Side-chain changes in a minibinder and its predicted interface

The target is a pyridoxamine 5'-phosphate oxidase putative domain-containing protein from Actinomycetota.

Target sequence: MTVTIPPEVSTFLAGKPVMGSAEQVVPLLTIDSNGFPHACLLSRAQLDATDTEVRAAITSWGTRENLRNHGVALILVTLGDTVHHLKVGVLHAHDENRVLLVAFELIAYKSDSLGIEIQPMTFLAGPWISSLEHWDETAIMLRSLGDR

Starting binder sequence: GIIEEIFELDAGMLLIIILEPVDPKDPSKYKVTVSFVDKDDPENKDVVELILDSLEEAEQVVNTAKNRYLN

In silico complex, binder last:
Amino acid sequence: MTVTIPPEVSTFLAGKPVMGSAEQVVPLLTIDSNGFPHACLLSRAQLDATDTEVRAAITSWGTRENLRNHGVALILVTLGDTVHHLKVGVLHAHDENRVLLVAFELIAYKSDSLGIEIQPMTFLAGPWISSLEHWDETAIMLRSLGDR
Amino acid sequence: GIIEEIFELDAGMLLIIILEPVDPKDPSKYKVTVSFVDKDDPENKDVVELILDSLEEAEQVVNTAKNRYLN
């Protein structure tokens, strides 16, 4: 039986930042060469999803190395009173100059709820971070990843 | 420039970050240039330039670029 991404989570991950609004920081945790978790901080600008796949454009060179060495990660998404734990494995990855494009399959899912609203880590979406990280180009690359 | 940092990444890629005033005689605007350059094929590169209204904001851009790519 295939584990599928909850619809509200895939809908969130497929969305894009709204300029001038707070955008959730989405941690992506990998395993480093010493066996410790390594945290990469993403947002929806570097993410996409279908009902079975999570896609990421990873800028962190350390995270790219970790995924090449051990192709699993944990993605944490906060919605309402719940943190969604997506344990994912690399299906395929494509090196670009500034990003690693990764298609992940969901291996396991867990949720953890406080029963009250959670205030996630956020940053203000703005034009200089959007330009610095090529958000428009990245969104196109992520949407096209399924055609590879 | 005020800041000029070069980092060797894996696979022969260089990250080059430059912060400089737009006009050396008028410190009202600052340019940050972030470049990815393949050492083995220097014409294969990605460059972004940002113009900022203060040194403080330009320094924040430099720090952000370093944190986002080198971690």

Every structure and effect described here rests on computational prediction, not measurement.

Once p.Arg68Met is adopted, the binder is predicted to hold the target more tightly. Arg68, on the binder's helix, forms a salt bridge with target Glu133 and hydrogen bonds to target Gln46 and the Leu41 backbone. Methionine gives these up and lies against target Thr59, Leu132 and Glu133, while its backbone stays bonded to Thr59 and Ser60. Binder Asp46 also trades a hydrogen bond to target Asn97 for a salt bridge with Arg98. A flexible nonpolar chain may suit this spot because it avoids the cost of stripping water from a charge. This variant becomes the parent sequence, the best design so far, on which further changes are made.

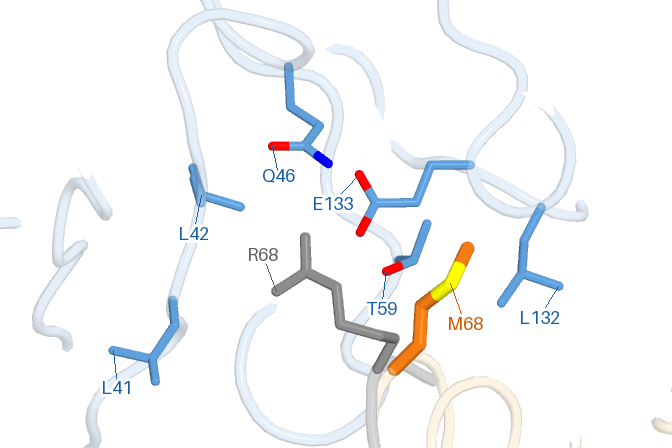
Binder p.Arg68Met, with the old side chain gray, the new one orange, and target Leu41, Leu42, Gln46, Thr59, Leu132 and Glu133 blue. Each close-up shows one of several predicted models, with close polar atoms joined by dashes; the text counts only contacts that most of the models share.

Consider p.Leu50Tyr. Relative to the parent sequence, predicted affinity is lowered. Leu50, on the binder's fourth strand, rests against target Trp128 and Leu132. Tyrosine keeps the Leu132 contact and adds hydrogen bonds to that residue's backbone and to target His134, but both it and binder Leu52 lose touch with Trp128. The new bonds apparently do not repay the lost hydrophobic packing, and Leu50 stays.

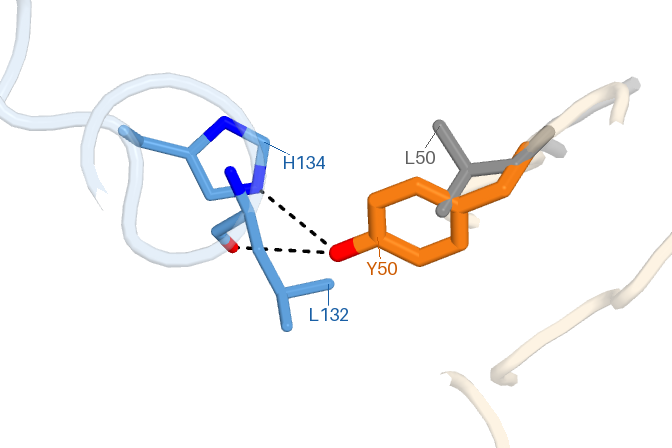
Binder p.Leu50Tyr beside target Leu132 and His134, with the old binder laid onto the new pose.

With p.Ala11Asp installed, the design is expected to bind about as well as before. Ala11 sits in a binder loop and has no steady contact with the target. Aspartate brings a negative charge near target Asp95, but any repulsion seems minor, perhaps because water screens it. The change is not kept.

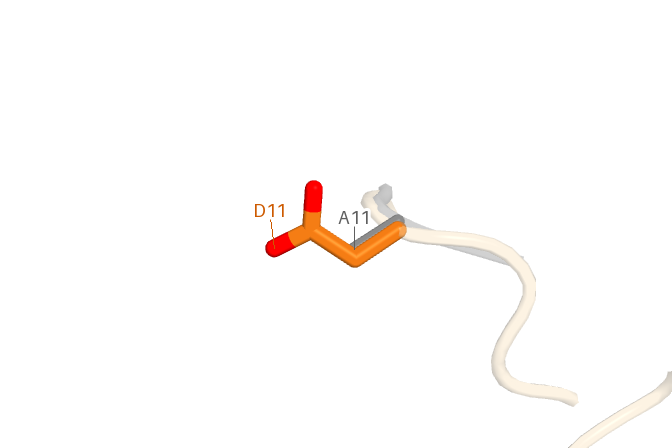
Binder p.Ala11Asp, with no target residue near enough to draw.

In models of the complex, p.Met13Ser/p.Leu50Ala binds far less favorably than the parent sequence. Met13, on the binder's second strand, ordinarily touches target Asn97, while binder Leu50 covers target Trp128 and Leu132. The variant cannot be placed reliably on the target, so its contacts are unknown. Shortening both side chains plausibly removes too much packing, though neither change can be blamed alone. Both are discarded.

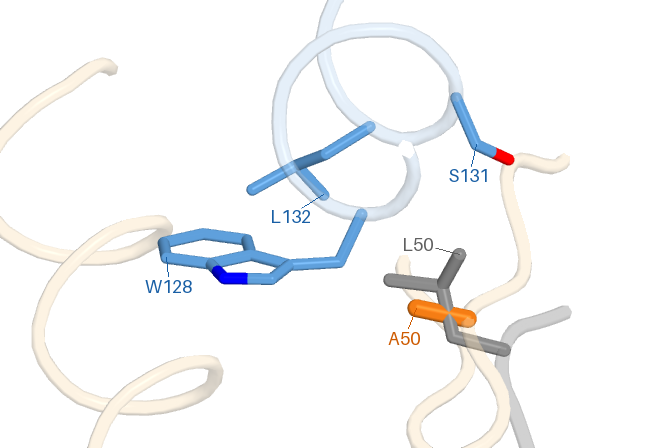
Binder p.Leu50Ala with target Trp128, Ser131 and Leu132.

For the binder in complex with the target, p.Asn71His is predicted to reduce affinity. Asn71, the binder's last residue, hydrogen bonds through its side chain to the backbone of target Ala39, and through its backbone to target Ser60 and Gly62. Histidine keeps the Ser60 bond and gains one to target His38, but loses the other two. The small amide probably fits this network better than a ring, and it is retained.

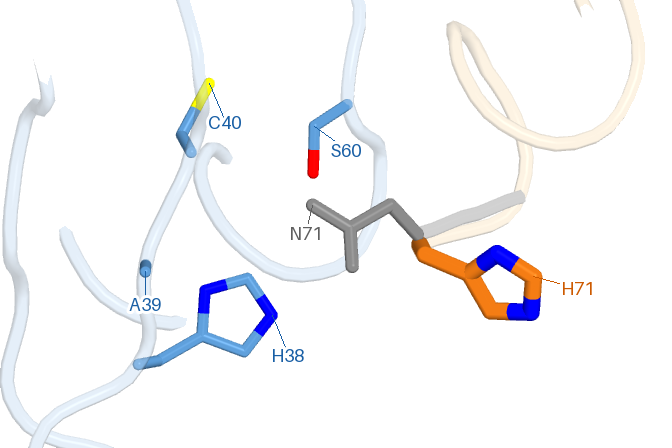
Binder p.Asn71His among target His38, Ala39, Cys40 and Ser60.

Once p.Val34Ile is made, the binder is predicted to hold the target much more loosely. Val34, on the binder's third strand, sits against target Leu132, which the larger isoleucine only grazes. Binder Phe36 and Leu52 also lose contact with target Trp61 and Trp128, respectively, and the salt bridge to target Arg98 breaks. One extra carbon seems enough to disturb the seating of the sheet, so valine stays.

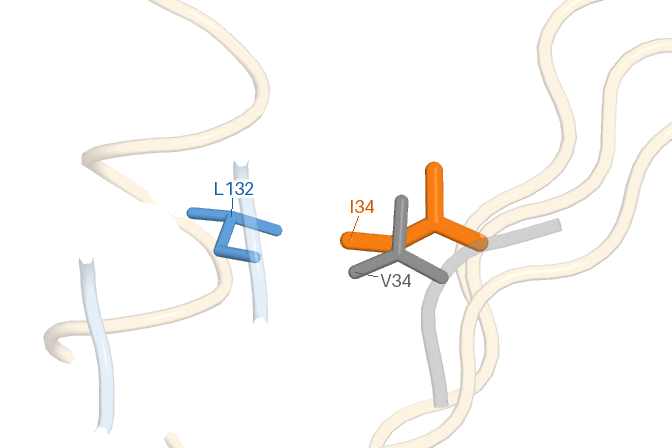
Binder p.Val34Ile next to target Leu132.

Consider p.Asp10Leu. Computed affinity is about level with that of the parent sequence. Asp10, on the binder's first strand, leans on target Trp61 and lies near the like charge of target Glu65. Leucine removes the charge and keeps the Trp61 contact, which suggests that relieving this repulsion is not sufficient for a gain. The parent sequence stands.

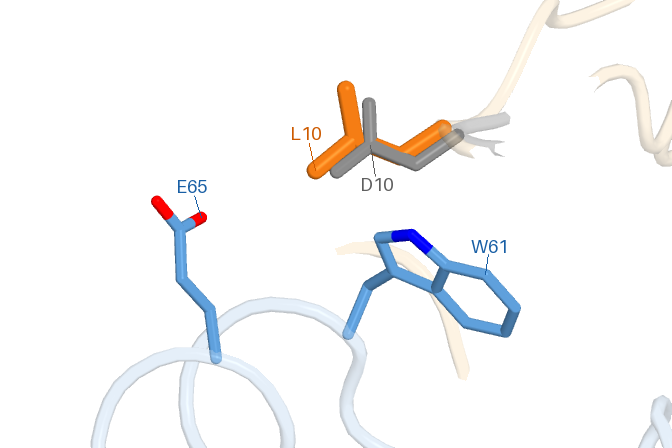
Binder p.Asp10Leu with target Trp61 and Glu65.

With p.Leu52Trp installed, the design is predicted to be a far inferior binder. Leu52, on the binder's fourth strand, contacts target Trp128. No trustworthy arrangement of the complex emerges for the variant, so there are no new contacts to inspect. An indole ring may simply be too bulky here, and leucine is kept.

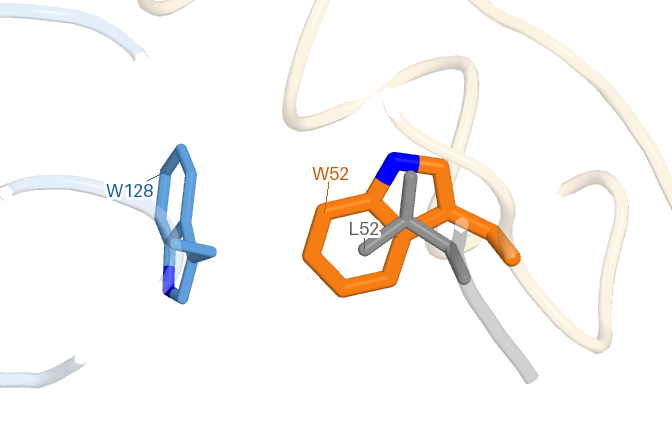
Binder p.Leu52Trp beside target Trp128.

In models of the complex, p.Asp10Gly binds more favorably than the parent sequence. Glycine removes the charge near target Glu65 and only brushes target Trp61, while binder Met13 and Gln60 lose their contacts with target Asn97 and Trp128. These contacts do not readily explain the gain. Since leucine also removes the charge without helping, glycine's small size or backbone freedom may be what matters. Gly10 joins the parent sequence.

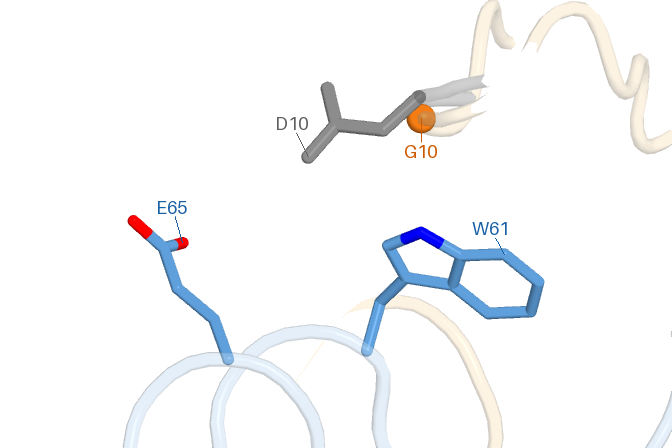
Binder p.Asp10Gly with target Trp61 and Glu65.

For the binder in the modelled complex, p.Ala65Val is a strongly affinity-reducing change. Ala65 faces target Leu132 from the binder's helix. Valine still touches that leucine, but binder Val34 and Thr64 no longer do, and new contacts with target Trp61, Asn97 and His134 fail to compensate. The branched side chain probably crowds its neighbors away from the leucine. Alanine stays.

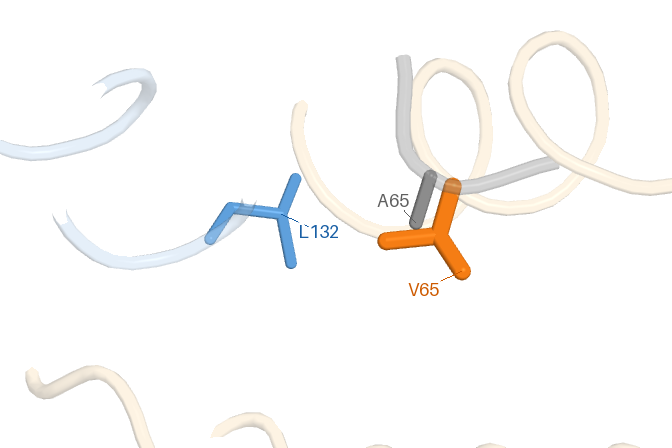
Binder p.Ala65Val against target Leu132.

Once p.Phe36Gln is made, the binder is expected to hold the target much as before. Either side chain at this third-strand position lies against target Arg98. Binder Asp46 exchanges its salt bridge to that arginine for a hydrogen bond to target His134, and binder Ala11 and Asn44 pick up contacts with target Trp61 and Asn97. The aromatic ring appears dispensable, but the change is not carried forward.

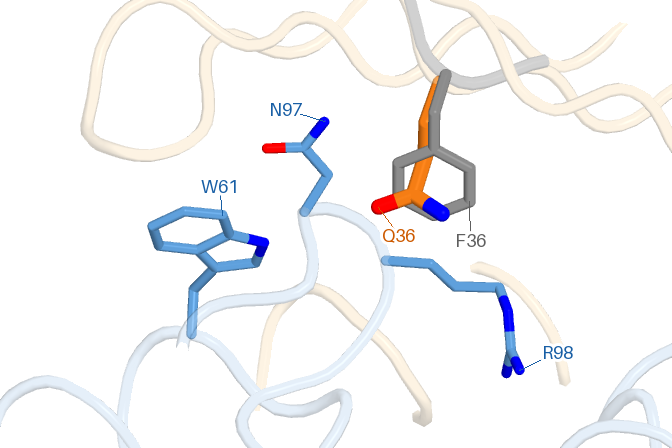
Binder p.Phe36Gln near target Trp61, Asn97 and Arg98.

Consider p.Ser35Ala/p.Met68Arg. Relative to the parent sequence, predicted affinity falls. Binder position 35, on the third strand, has no steady target contact as either residue. Binder Arg68 recovers its salt bridge with target Glu133 and its hydrogen bonds to target Leu41 and Gln46, but lacks methionine's packing against target Thr59 and Leu132. This agrees with the earlier comparison at position 68, although a contribution from position 35 cannot be excluded. Neither change is kept.

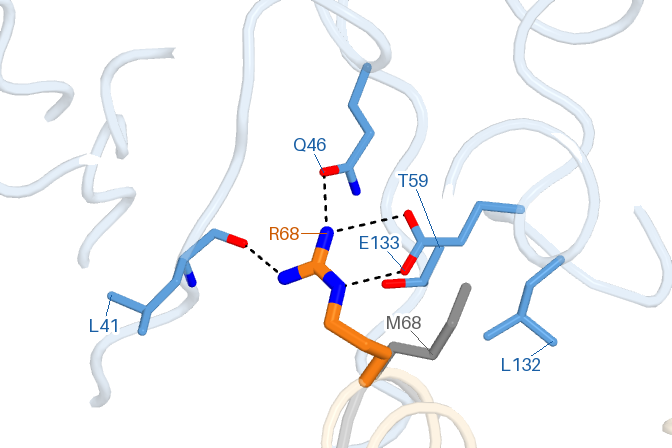
Binder p.Met68Arg among target Leu41, Gln46, Thr59, Leu132 and Glu133.

With p.Leu9Phe installed, the design is predicted to be an inferior binder. Leu9, on the binder's first strand, rests on target Trp61. Phenylalanine keeps that contact and also reaches target Arg98, so the contacts leave the loss unexplained. Touching more of the target need not mean fitting it better, and leucine remains.

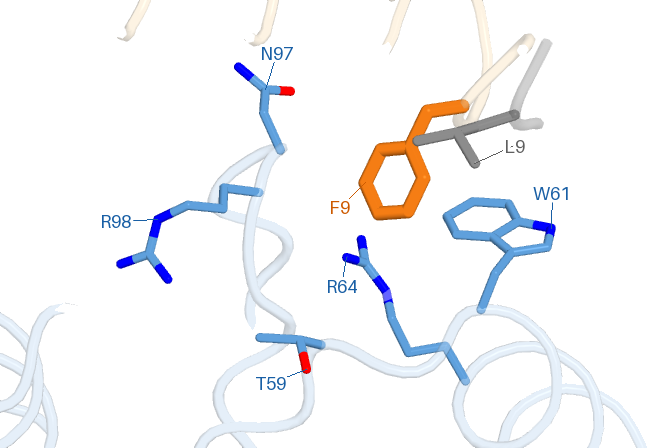
Binder p.Leu9Phe with target Thr59, Trp61, Arg64, Asn97 and Arg98.

In models of the complex, p.Gly10Arg/p.Phe36Arg binds less favorably than the parent sequence. Binder Arg10 lies against target Trp61, which glycine hardly reaches, and binder Arg36 touches target Asn97 as well as Arg98. Binder Asp46 loses its salt bridge to Arg98. Renewed bulk at position 10 or a positive charge beside the target's arginine could be responsible, but the pair does not separate them. Both are dropped.

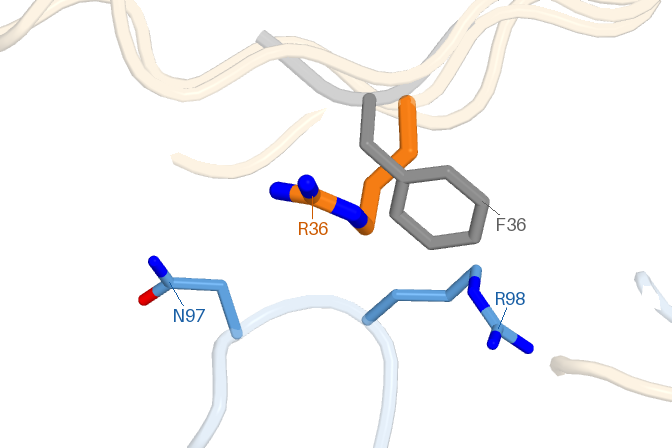
Binder p.Phe36Arg beside target Asn97 and Arg98.

For the binder in complex with the target, p.Phe36Val/p.Asp46Gln is predicted to enhance affinity. Valine preserves the contact with target Arg98. On the binder's fourth strand, Asp46 pairs with that arginine but also sits near the like charge of target Glu137. Neutral glutamine instead hydrogen bonds to the backbones of target Glu96 and Arg98, and binder Met13 regains target Asn97. An amide may suit this patch of mixed charges better than an acid, though the credit belongs to the two changes jointly. Both enter the parent sequence.

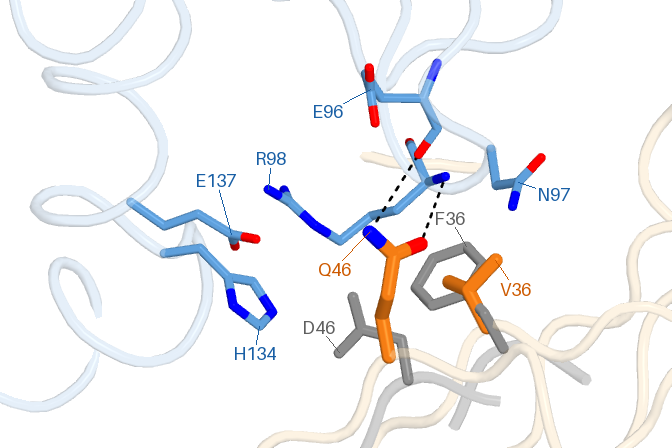
Binder p.Phe36Val/p.Asp46Gln with target Glu96, Asn97, Arg98, His134 and Glu137.

Once p.Gln46Asn is made, the binder is predicted to hold the target about as tightly as before. The shorter amide still touches target Arg98, but replaces the bonds to the Glu96 and Arg98 backbones with one to target His134. A neutral polar side chain seems able to use either set of partners. The parent sequence keeps glutamine.

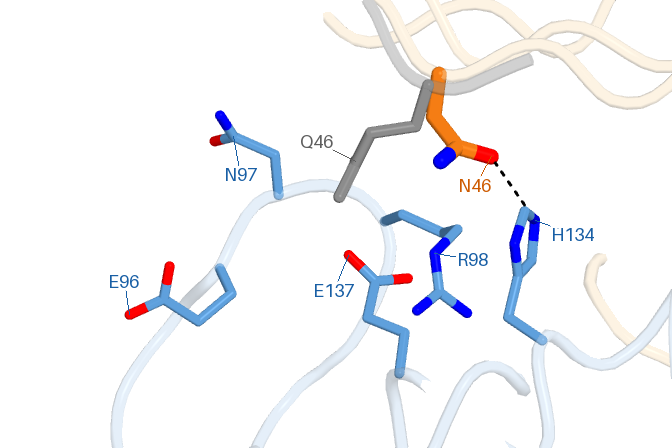
Binder p.Gln46Asn with target Glu96, Asn97, Arg98, His134 and Glu137.

Consider p.Glu57Tyr/p.Asn71Thr. Computed affinity drops far below that of the parent sequence. Glu57, on the binder's helix, only skims target Trp128, whereas binder Asn71 bonds to target Ala39, Ser60 and Gly62. The variant's placement is too uncertain to assign contacts. Disruption of the terminal hydrogen bonds would fit the histidine result, but the bulky tyrosine may also contribute. Neither change is retained.

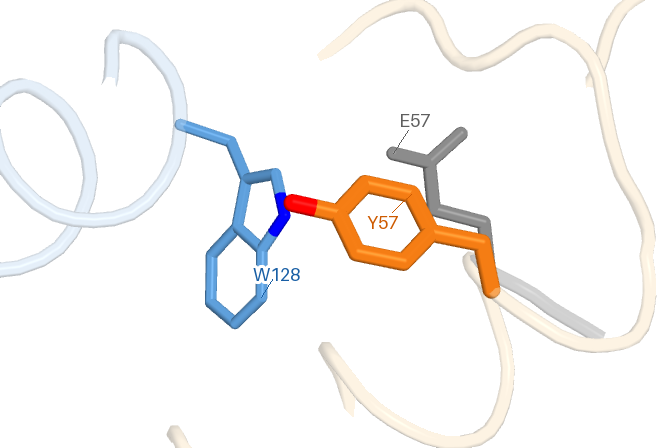
Binder p.Glu57Tyr near target Trp128, with the variant laid onto the earlier design's pose.

With p.Val36Glu installed, the design is expected to be a much poorer binder. Like valine, glutamate lies against target Arg98, yet it forms no salt bridge. Binder Gln46 loses both its packing and its hydrogen bond with that arginine, and binder Met13 leaves target Asn97. The carboxylate may pay for partial burial while unsettling its neighbors, so valine stays.

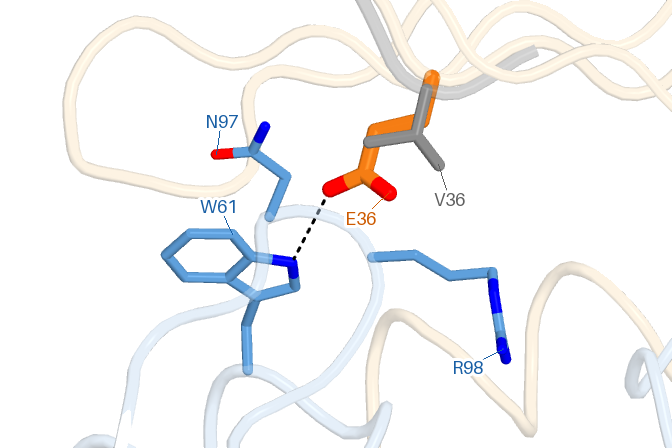
Binder p.Val36Glu near target Trp61, Asn97 and Arg98.

In models of the complex, p.Val47Thr binds about as favorably as the parent sequence. At this position on the binder's fourth strand, both residues make only glancing contact with target His134. A polar side chain of similar shape probably alters little at the interface, and the change is not kept.

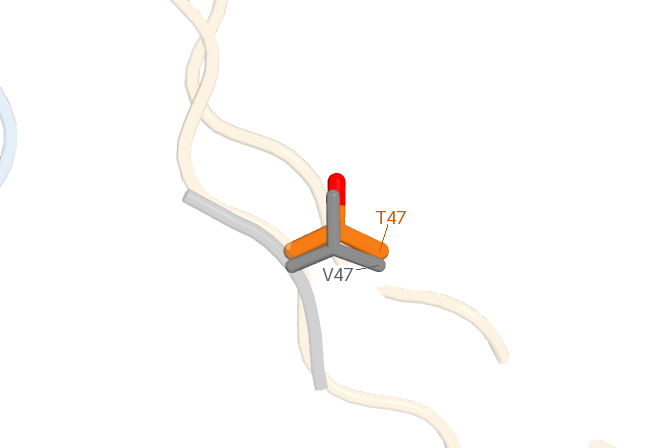
Binder p.Val47Thr, with no target residue close enough to show.

The best design overall carries p.Asp10Gly/p.Phe36Val/p.Asp46Gln/p.Arg68Met. It is predicted to bind far better than the starting design, and its interface is modelled with confidence.

Final binder sequence: GIIEEIFELGAGMLLIIILEPVDPKDPSKYKVTVSVVDKDDPENKQVVELILDSLEEAEQVVNTAKNMYLN

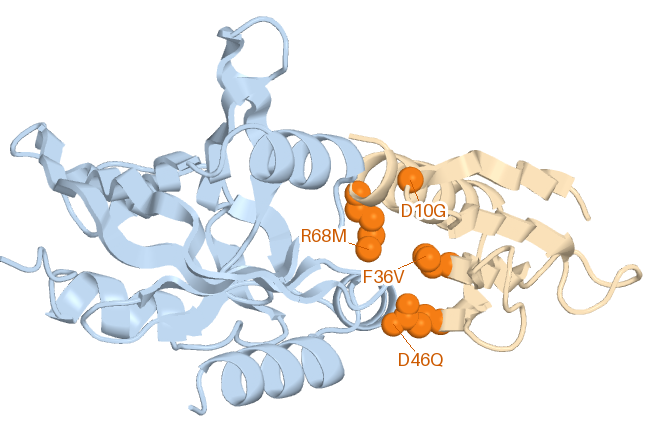
The whole final complex, with the target pale blue, the binder pale orange and side chains that differ from the start as orange spheres.

The predictions favor a closely fitted, largely nonpolar surface around target Trp128 and Leu132, supplied by binder Val34, Val48, Leu50, Leu52, Val61, Thr64 and Ala65. Size matters here: enlarging binder position 34, 52 or 65 is very costly, and tyrosine at 50 loses despite its added hydrogen bonds. At binder position 68, methionine's packing is preferred to arginine's salt bridge.

Along target Thr59 to Gly62, the favored design makes backbone hydrogen bonds through binder Met68, Tyr69 and Asn71, with the asparagine side chain also reaching target Ala39. Beside target Trp61, the binder does best with leucine at 9 and glycine at 10.

Facing target Glu96 to Arg98, the predictions favor uncharged binder residues: valine at 36 together with glutamine or asparagine at 46, accompanied by Met13 and Asn44 at target Asn97. They argue against a charge at binder position 36, particularly glutamate, and against added bulk where the fit is already close. The changes tried at peripheral binder positions 11 and 47 make little predicted difference.